Designing a minibinder against a DUF4279 domain

A lone tryptophan stands out in the site considered here, on a DUF4279 domain-containing protein from Streptomyces sioyaensis. It sits in a loop near the start of the chain, while most of the site comes from two strands, a helix and their loops near the far end. The binder is an 81-residue minibinder.

The target: MCERFKPSKESGVVMSAEPNTSHPWVLTDVSLIIKKVDLDPEAVSQRLGITATGVYRPEQGPQGRNRGREGIWRLQCDERTTRDFSEQLNTVLSATEEKQVEIRELIMEGHEIHLSVYGFAGTGSVLPFSARDLDRISRLNLPLELSPNTNAR

The starting binder: MPRWRLTISRDEKDGSVHVTFESDGKTYEFEIPSVADDEADAYPSSLKKHIEKSPLRKHLDVKEEGGILSLKEVKKDDDRR

The predicted pose of the binder on its target:
Amino acid sequence: MCERFKPSKESGVVMSAEPNTSHPWVLTDVSLIIKKVDLDPEAVSQRLGITATGVYRPEQGPQGRNRGREGIWRLQCDERTTRDFSEQLNTVLSATEEKQVEIRELIMEGHEIHLSVYGFAGTGSVLPFSARDLDRISRLNLPLELSPNTNAR
Amino acid sequence: MPRWRLTISRDEKDGSVHVTFESDGKTYEFEIPSVADDEADAYPSSLKKHIEKSPLRKHLDVKEEGGILSLKEVKKDDDRR
């Protein structure tokens, strides 16, 4: 839908000088996460009309049994689509907003559903949210997990 | 492995916003009385004000500039970047 290119080649703004400026988290991704014991990922995709970008199936190992283990369905937007956190968030929020009824149905069926932001949060880095995006998140009434990776990796 | 989780949800009946922050097994909660707020632009100011008055201020530094709310983890009580 939105293809985004940022003319971030202007050297005056692209570098976070060390401690004199705030800079955003880097290599971010935003996801809609749906989890449940014995999750059926095809059923989730069908209910939402959305193809998962990632799936973890409880019975994928050589054990052959999958009892008591959570499956995960994920719709992720990361740097392969855009490096811009705001665009990543908008992409996932837009898809999620279109399916609010179905999401509530999945929650009532026992799914745990949340939004997730992951990224590398170096010293002094920030994660910016516009007022509009905060309003959108709050209206979805889904938890927002923020997972800053502050390690060297 | 997330080290903290921030939940923000809006009550559609009165417009209040419930905020939950979880870190290291502890949970902090507060509510913002944002009833009848028709503009999203009030969210950054309201959230910032309430975080600054809550125990969360020891864990989150919040700035609002130009309608953008910027969240930054505060280092352990004494680092006031």

All structures and changes in binding described here are computed, and none is measured. Each step makes one or more replacements in the parent, the best design so far. At the outset, the binder's first strand lies along the target's Pro143 to Leu146, its fifth strand pairs with the target's Leu127 and Phe129, and its Trp4 rests on that tryptophan, Trp25.

Is a variant with R5Q and L6K predicted to bind more tightly than the parent? No, less tightly. In the parent's first strand, Arg5 forms a salt bridge with the target's Glu145 and Leu6 rests on its Leu146. The variant cannot be placed reliably. A charge against a leucine is a plausible cost, but so is losing the salt bridge.

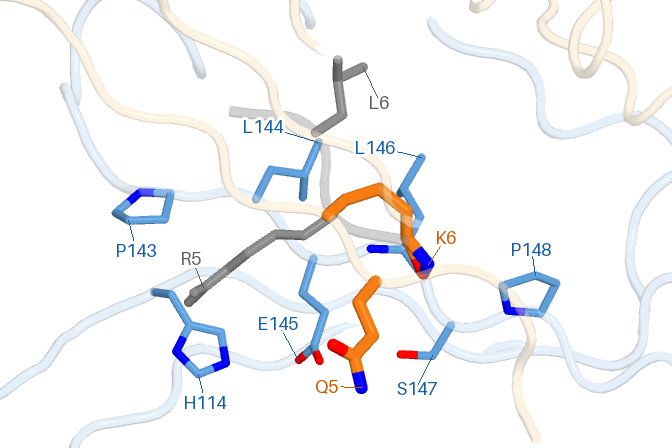
R5Q and L6K near the target's Glu145 and Leu146, with old side chains in gray, new ones in orange and target residues in blue. Each close-up shows one of several predicted models, with close polar atoms joined by dashes; some don't hold up in repeat predictions, and the text doesn't count them.

What does I8D do to predicted affinity? It lowers it. Ile8, in the first strand, only grazes the target's Leu142, and the variant has no dependable pose. Aspartate suits strands poorly and is costly to bury, so the harm may lie in the binder's own structure.

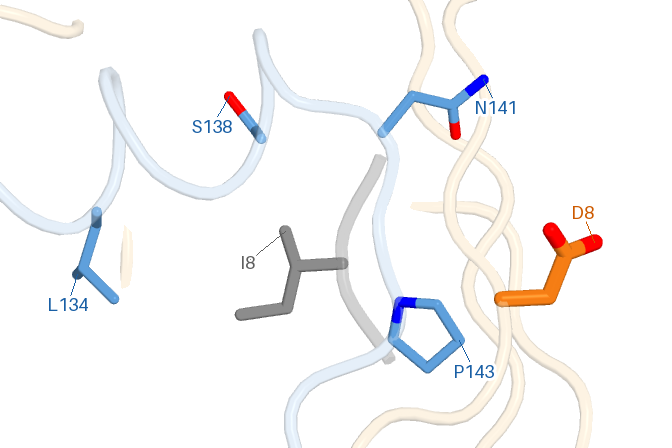
I8D laid onto the parent's pose, near the target's Leu134, Ser138, Asn141 and Pro143.

Can R81Q be regarded as beneficial in the model? No, it is inconsequential. This is the tip of the binder's tail, where neither side chain keeps any contact with the target.

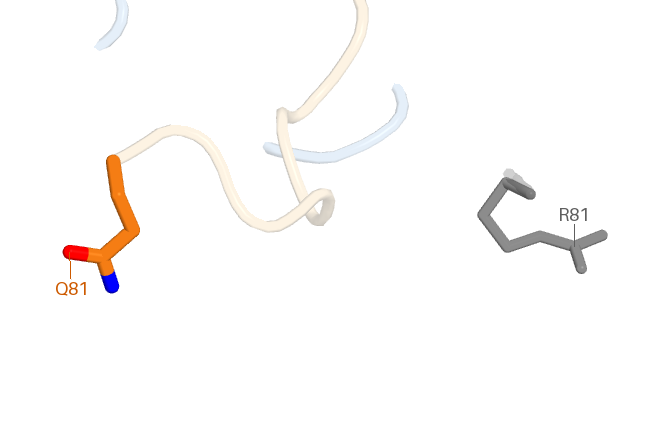
R81Q, with no target residue near enough to draw.

Does R5Q with Y43T represent a predicted improvement? No, binding is about the same. Gln5 trades the salt bridge for hydrogen bonds to the target's Glu145 and Ser147, and the binder's Arg3 gains a backbone hydrogen bond to Pro148. In the binder's first helix, Thr43 loses the tyrosine's contact with the target's Leu134 and Ser138. Gains may offset losses, but glutamine looks tolerable at position 5, which casts suspicion on L6K in the first step.

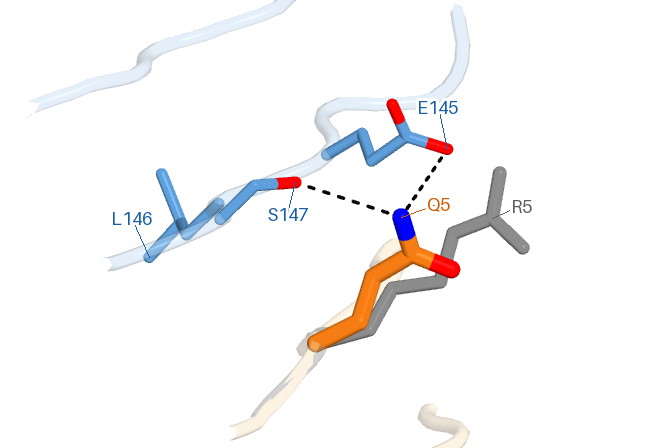
R5Q beside the target's Glu145, Leu146 and Ser147.

Should W4F, I8Y and R10T together give tighter binding? No, the prediction is weaker. The parent's Trp4 spreads from its loop over the target's Trp25, Leu146 and Pro148, while Arg10 in the first strand touches Ser138. A smaller ring might cover less, and tyrosine might crowd position 8, but with the pose uncertain no single replacement can be blamed.

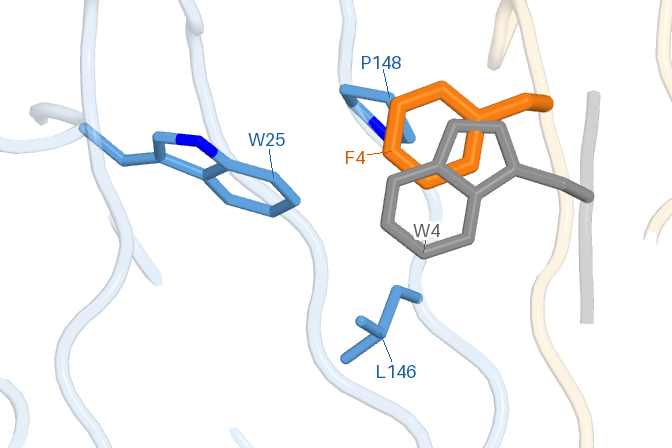
W4F near the target's Trp25, Leu146 and Pro148.

What do R3Q, S9I and L69M do to computed affinity? They leave it essentially unchanged. Gln3, in the opening loop, still touches the target's Thr150 but lacks arginine's hydrogen bond. Ile9 reaches the target's Leu142 and Pro143, where serine had no steady contact. Met69, in the fifth strand, keeps leucine's backbone bond to Phe129 and its contact with Leu134. Small effects may cancel.

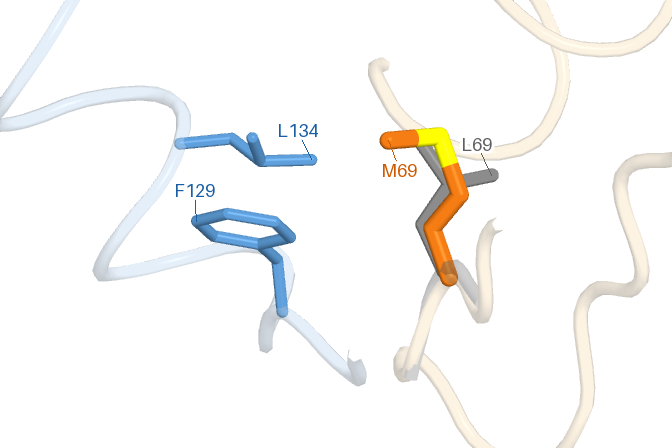
L69M beside the target's Phe129 and Leu134.

Is L6A expected to be beneficial? No, it is detrimental, and the variant's position on the target is unresolved. Alanine is probably too short to cover the target's Leu146 as leucine does. Since it comes alone, this replacement shows that position 6 matters to the prediction.

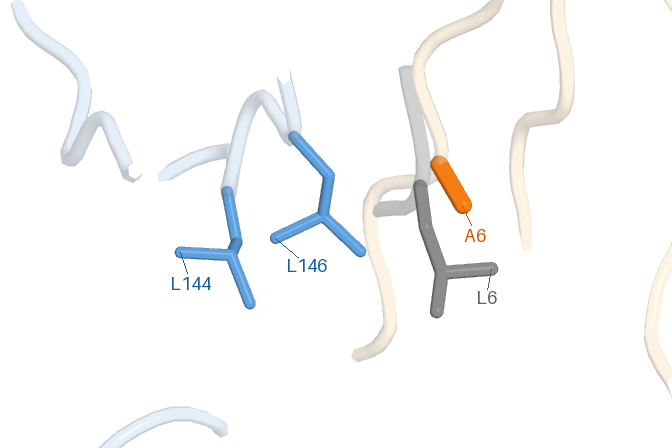
L6A laid onto the parent's pose, near the target's Leu144 and Leu146.

Is R5A with L71V an improvement in modelled binding? No, a regression, with no trustworthy pose. Alanine cannot form the salt bridge to the target's Glu145, and valine is shorter than Leu71, which leans from the fifth strand onto the target's Phe129. Either loss could be responsible.

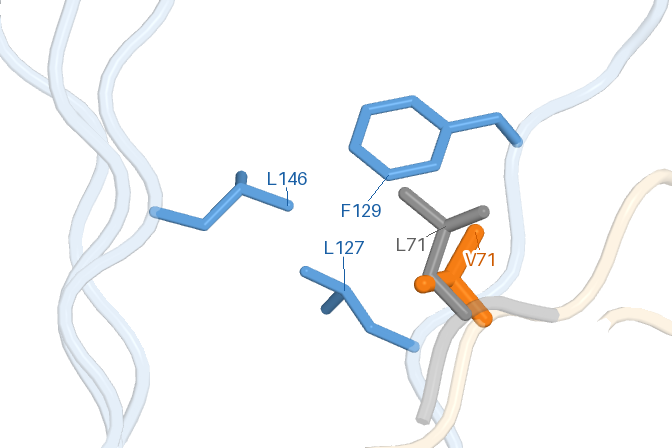
L71V near the target's Leu127, Phe129 and Leu146.

Is the Y43F variant predicted to bind more tightly? No, about as tightly. Tyr43 lies on Leu134 and Ser138 of the target's helix, and phenylalanine removes only its hydroxyl. That group seems dispensable, although the variant's pose is too uncertain to say whether the ring stays put.

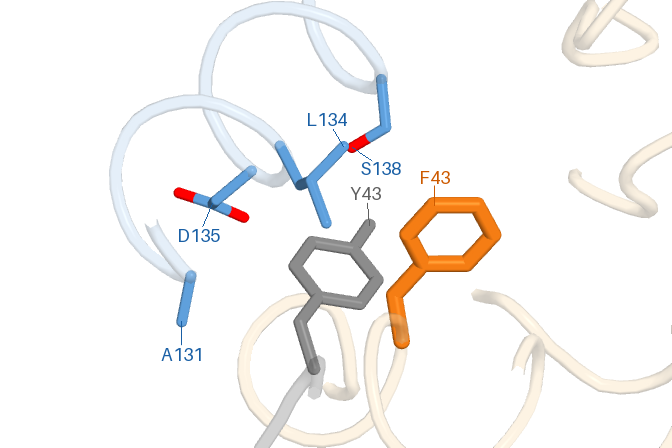
Y43F near the target's Ala131, Leu134, Asp135 and Ser138.

How does I68V affect predicted affinity? It makes little difference. Ile68, in the fifth strand, touches the target's Pro128, Phe129 and Ser130, whereas valine keeps only Pro128. The extra reach apparently adds little.

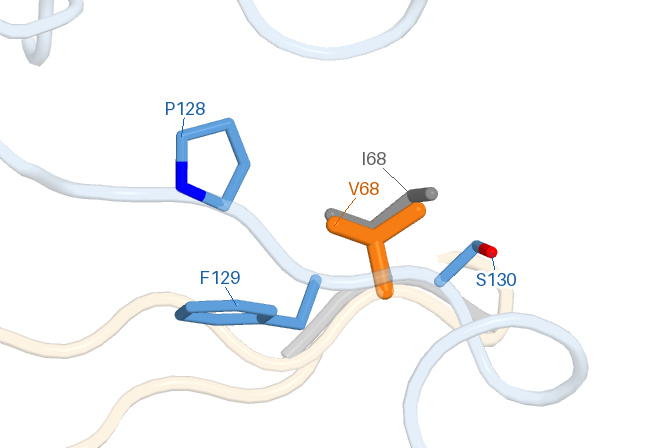
I68V beside the target's Pro128, Phe129 and Ser130.

Can L71A be counted as beneficial in the model? No, it is detrimental, and no clear pose emerges. The parent's Leu71 makes a backbone hydrogen bond to the target's Leu127 and buries its side chain against Phe129. Alanine could still make the bond, so the missing hydrophobic bulk is the likelier cause.

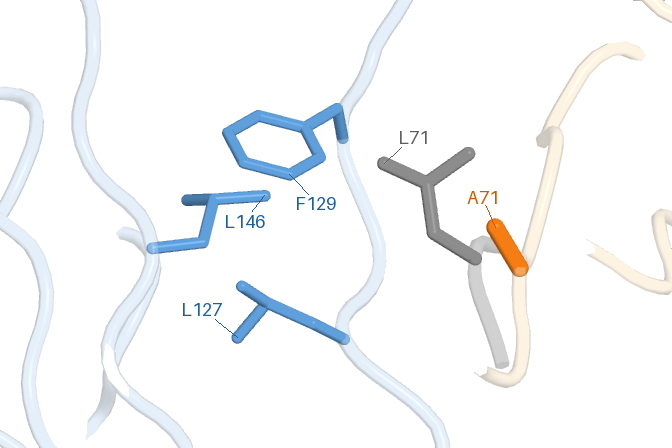
L71A laid onto the parent's pose, near the target's Leu127, Phe129 and Leu146.

Does S70A improve predicted binding? No, it is neither better nor worse. Ser70, in the fifth strand, merely brushes the target's Val126, Leu127 and Pro128. Alanine settles against Val126, a contact that seems too minor to matter.

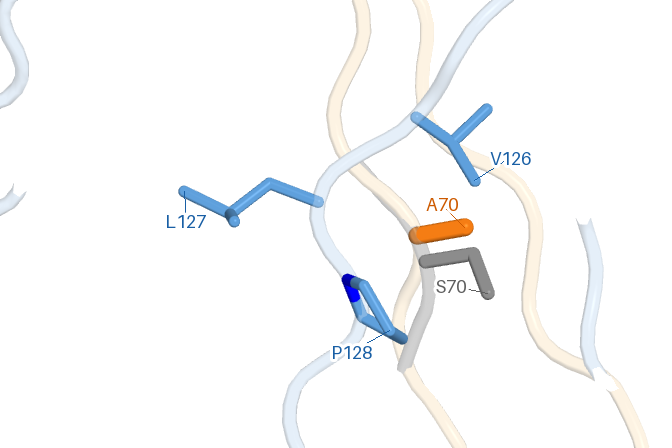
S70A beside the target's Val126, Leu127 and Pro128.

Are T7Y and S70T together expected to tighten binding? No, they loosen it. The parent's Thr7 sits against the target's Pro143, and the variant has no reliable placement. Each replacement adds bulk to a strand running along the target, so crowding is possible at either position.

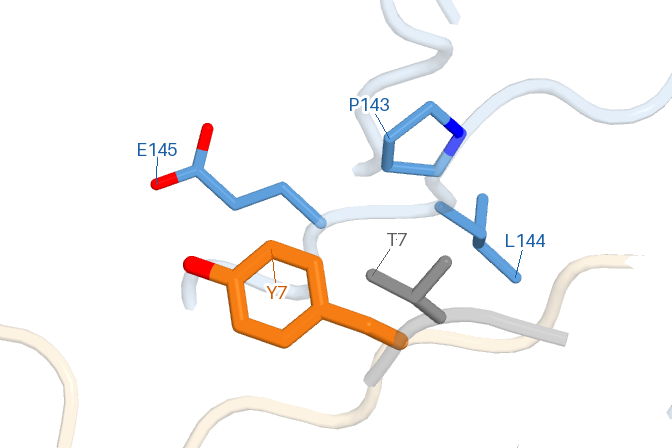
T7Y near the target's Pro143, Leu144 and Glu145.

What do R5K and L71I do to predicted affinity? They raise it, and this variant becomes the parent. Lys5 keeps the salt bridge to the target's Glu145, and Ile71 keeps the backbone bond to Leu127 and the contact with Phe129. The new contacts lie elsewhere: the binder's Arg3 bonds to the backbone of the target's Ala121 and Pro148, and its Glu73 pairs with Gly124. Isoleucine favors strands while preserving leucine's bulk, which may help, but the credit cannot be divided.

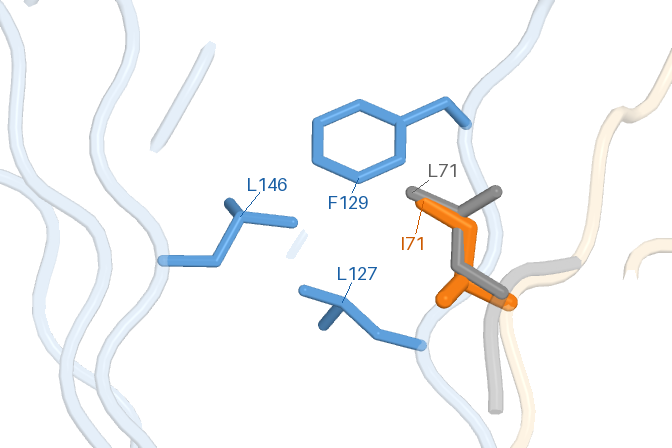
L71I beside the target's Leu127, Phe129 and Leu146.

Is L6Y beneficial for modelled binding? No, it is strongly detrimental. In the new parent, Leu6 both touches the target's Leu146 and pairs with its backbone. The variant cannot be placed with confidence, perhaps because a long ring with a polar tip pushes the strands apart.

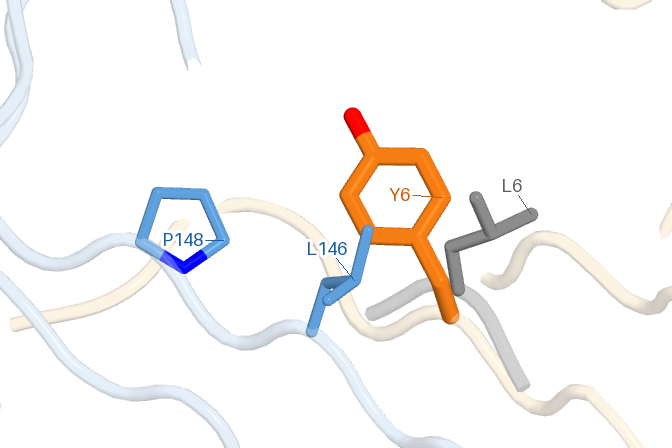
L6Y laid onto the parent's pose, near the target's Leu146 and Pro148.

Does L6F represent a predicted improvement? No, a regression, though a milder one than with tyrosine. The pose is again uncertain. Phenylalanine is fully hydrophobic, so the space against the target's Leu146 seems to require leucine's size and shape as well as its chemistry.

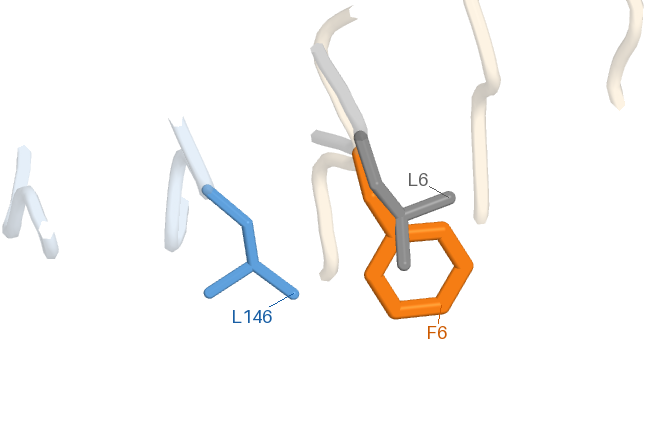
L6F near the target's Leu146.

Is the L69Y variant predicted to bind more tightly than the parent? Yes, far more tightly, and it becomes the parent. Tyr69 keeps the backbone bond to the target's Phe129 and the contact with Leu134, and now also covers Ala131. The broad ring probably fills the space beside the target's helix better than leucine. Elsewhere the binder's Arg3 gains a hydrogen bond to Thr123, while its Glu12 loses one to Asn141 and its Ile68 slips off Phe129.

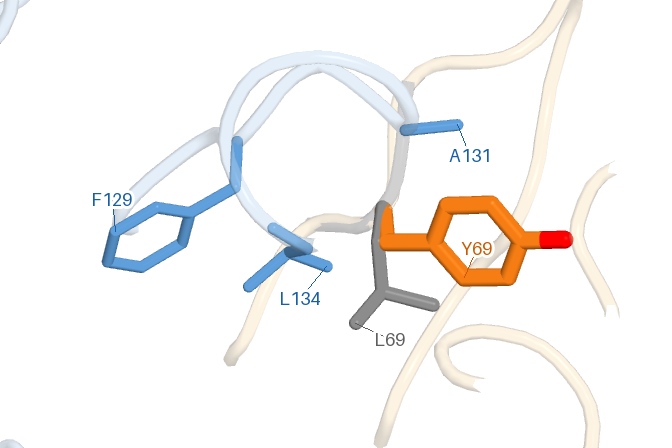
L69Y beside the target's Phe129, Ala131 and Leu134.

What do M1G, P2N and S9V do to computed affinity? They raise it, and all are carried forward. Gly1 skims the target's Thr150 as methionine skimmed Asn149, and Asn2 exchanges proline's contact with Ser147 for a backbone hydrogen bond to Thr150. Val9 touches the target's Leu142 as well as Pro143, a sensible fit for a hydrophobic strand former. The binder's Arg10 gains a backbone bond to Asn141, while Arg3 loses its bonds to Ala121, Thr123 and Pro148. Isoleucine at position 9 made similar contacts in a neutral step, so valine cannot simply be credited.

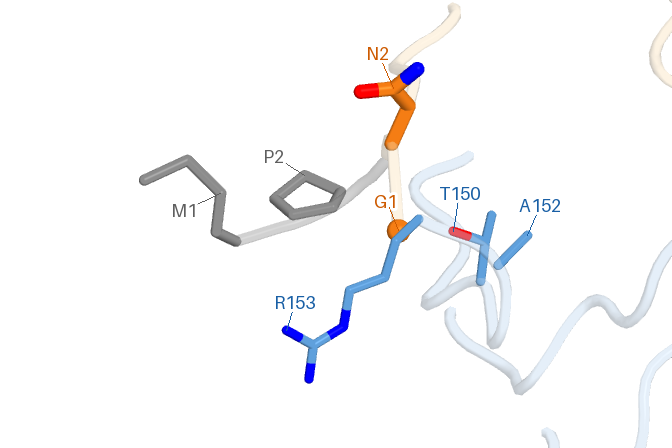
M1G and P2N near the target's Thr150, Ala152 and Arg153.

Can F21L, P44A and Y69F together be regarded as beneficial in the model? No, they are strongly detrimental. Pro44, in the first helix, touches the target's Ala131, Leu134 and Asp135, but alanine keeps only Ala131. Phe69 retains the backbone bond and touches the target's Phe129 and Leu134, but leaves Ala131. The binder's Val9 also loses Leu142, although its Thr7 and Ala40 gain contacts. Position 21, in the second strand, has no steady target contact either way and might act through the fold. Any of these replacements could carry the loss.

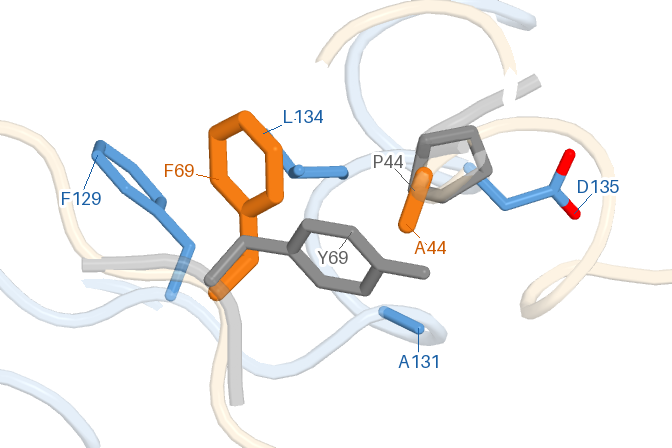
P44A and Y69F beside the target's Phe129, Ala131, Leu134 and Asp135.

The best design overall carries M1G, P2N, R5K, S9V, L69Y and L71I. It is predicted to bind far better than the starting design, with a confidently modelled interface.

The final binder: GNRWKLTIVRDEKDGSVHVTFESDGKTYEFEIPSVADDEADAYPSSLKKHIEKSPLRKHLDVKEEGGIYSIKEVKKDDDRR

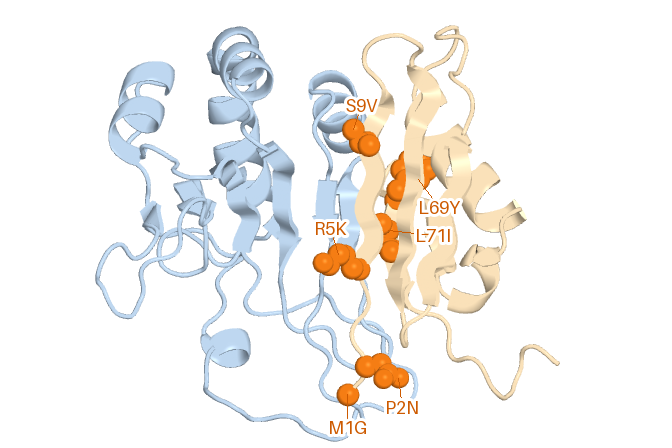
The final complex, with the target in pale blue, the binder in pale orange and side chains that differ from the start as orange spheres.

The predictions favor a binder that pairs backbone with both target strands: positions 6 and 8 with Leu146 and Leu144, and positions 69 and 71 with Phe129 and Leu127. The clearest side-chain preferences are leucine at 6 against the target's Leu146, tyrosine at 69 over Ala131 and Leu134, and isoleucine or leucine at 71 against Phe129. Position 5 appears to suit a long positive or polar side chain facing Glu145. Trp4, Val9 and Pro44 add hydrophobic contacts to the favored design, though none is tested alone, while positions 43, 68, 70 and 81 tolerate the modest changes tried. The predictions argue against shrinking position 6 or 71 to alanine, placing an aromatic ring or probably a charge at 6, and putting aspartate at 8.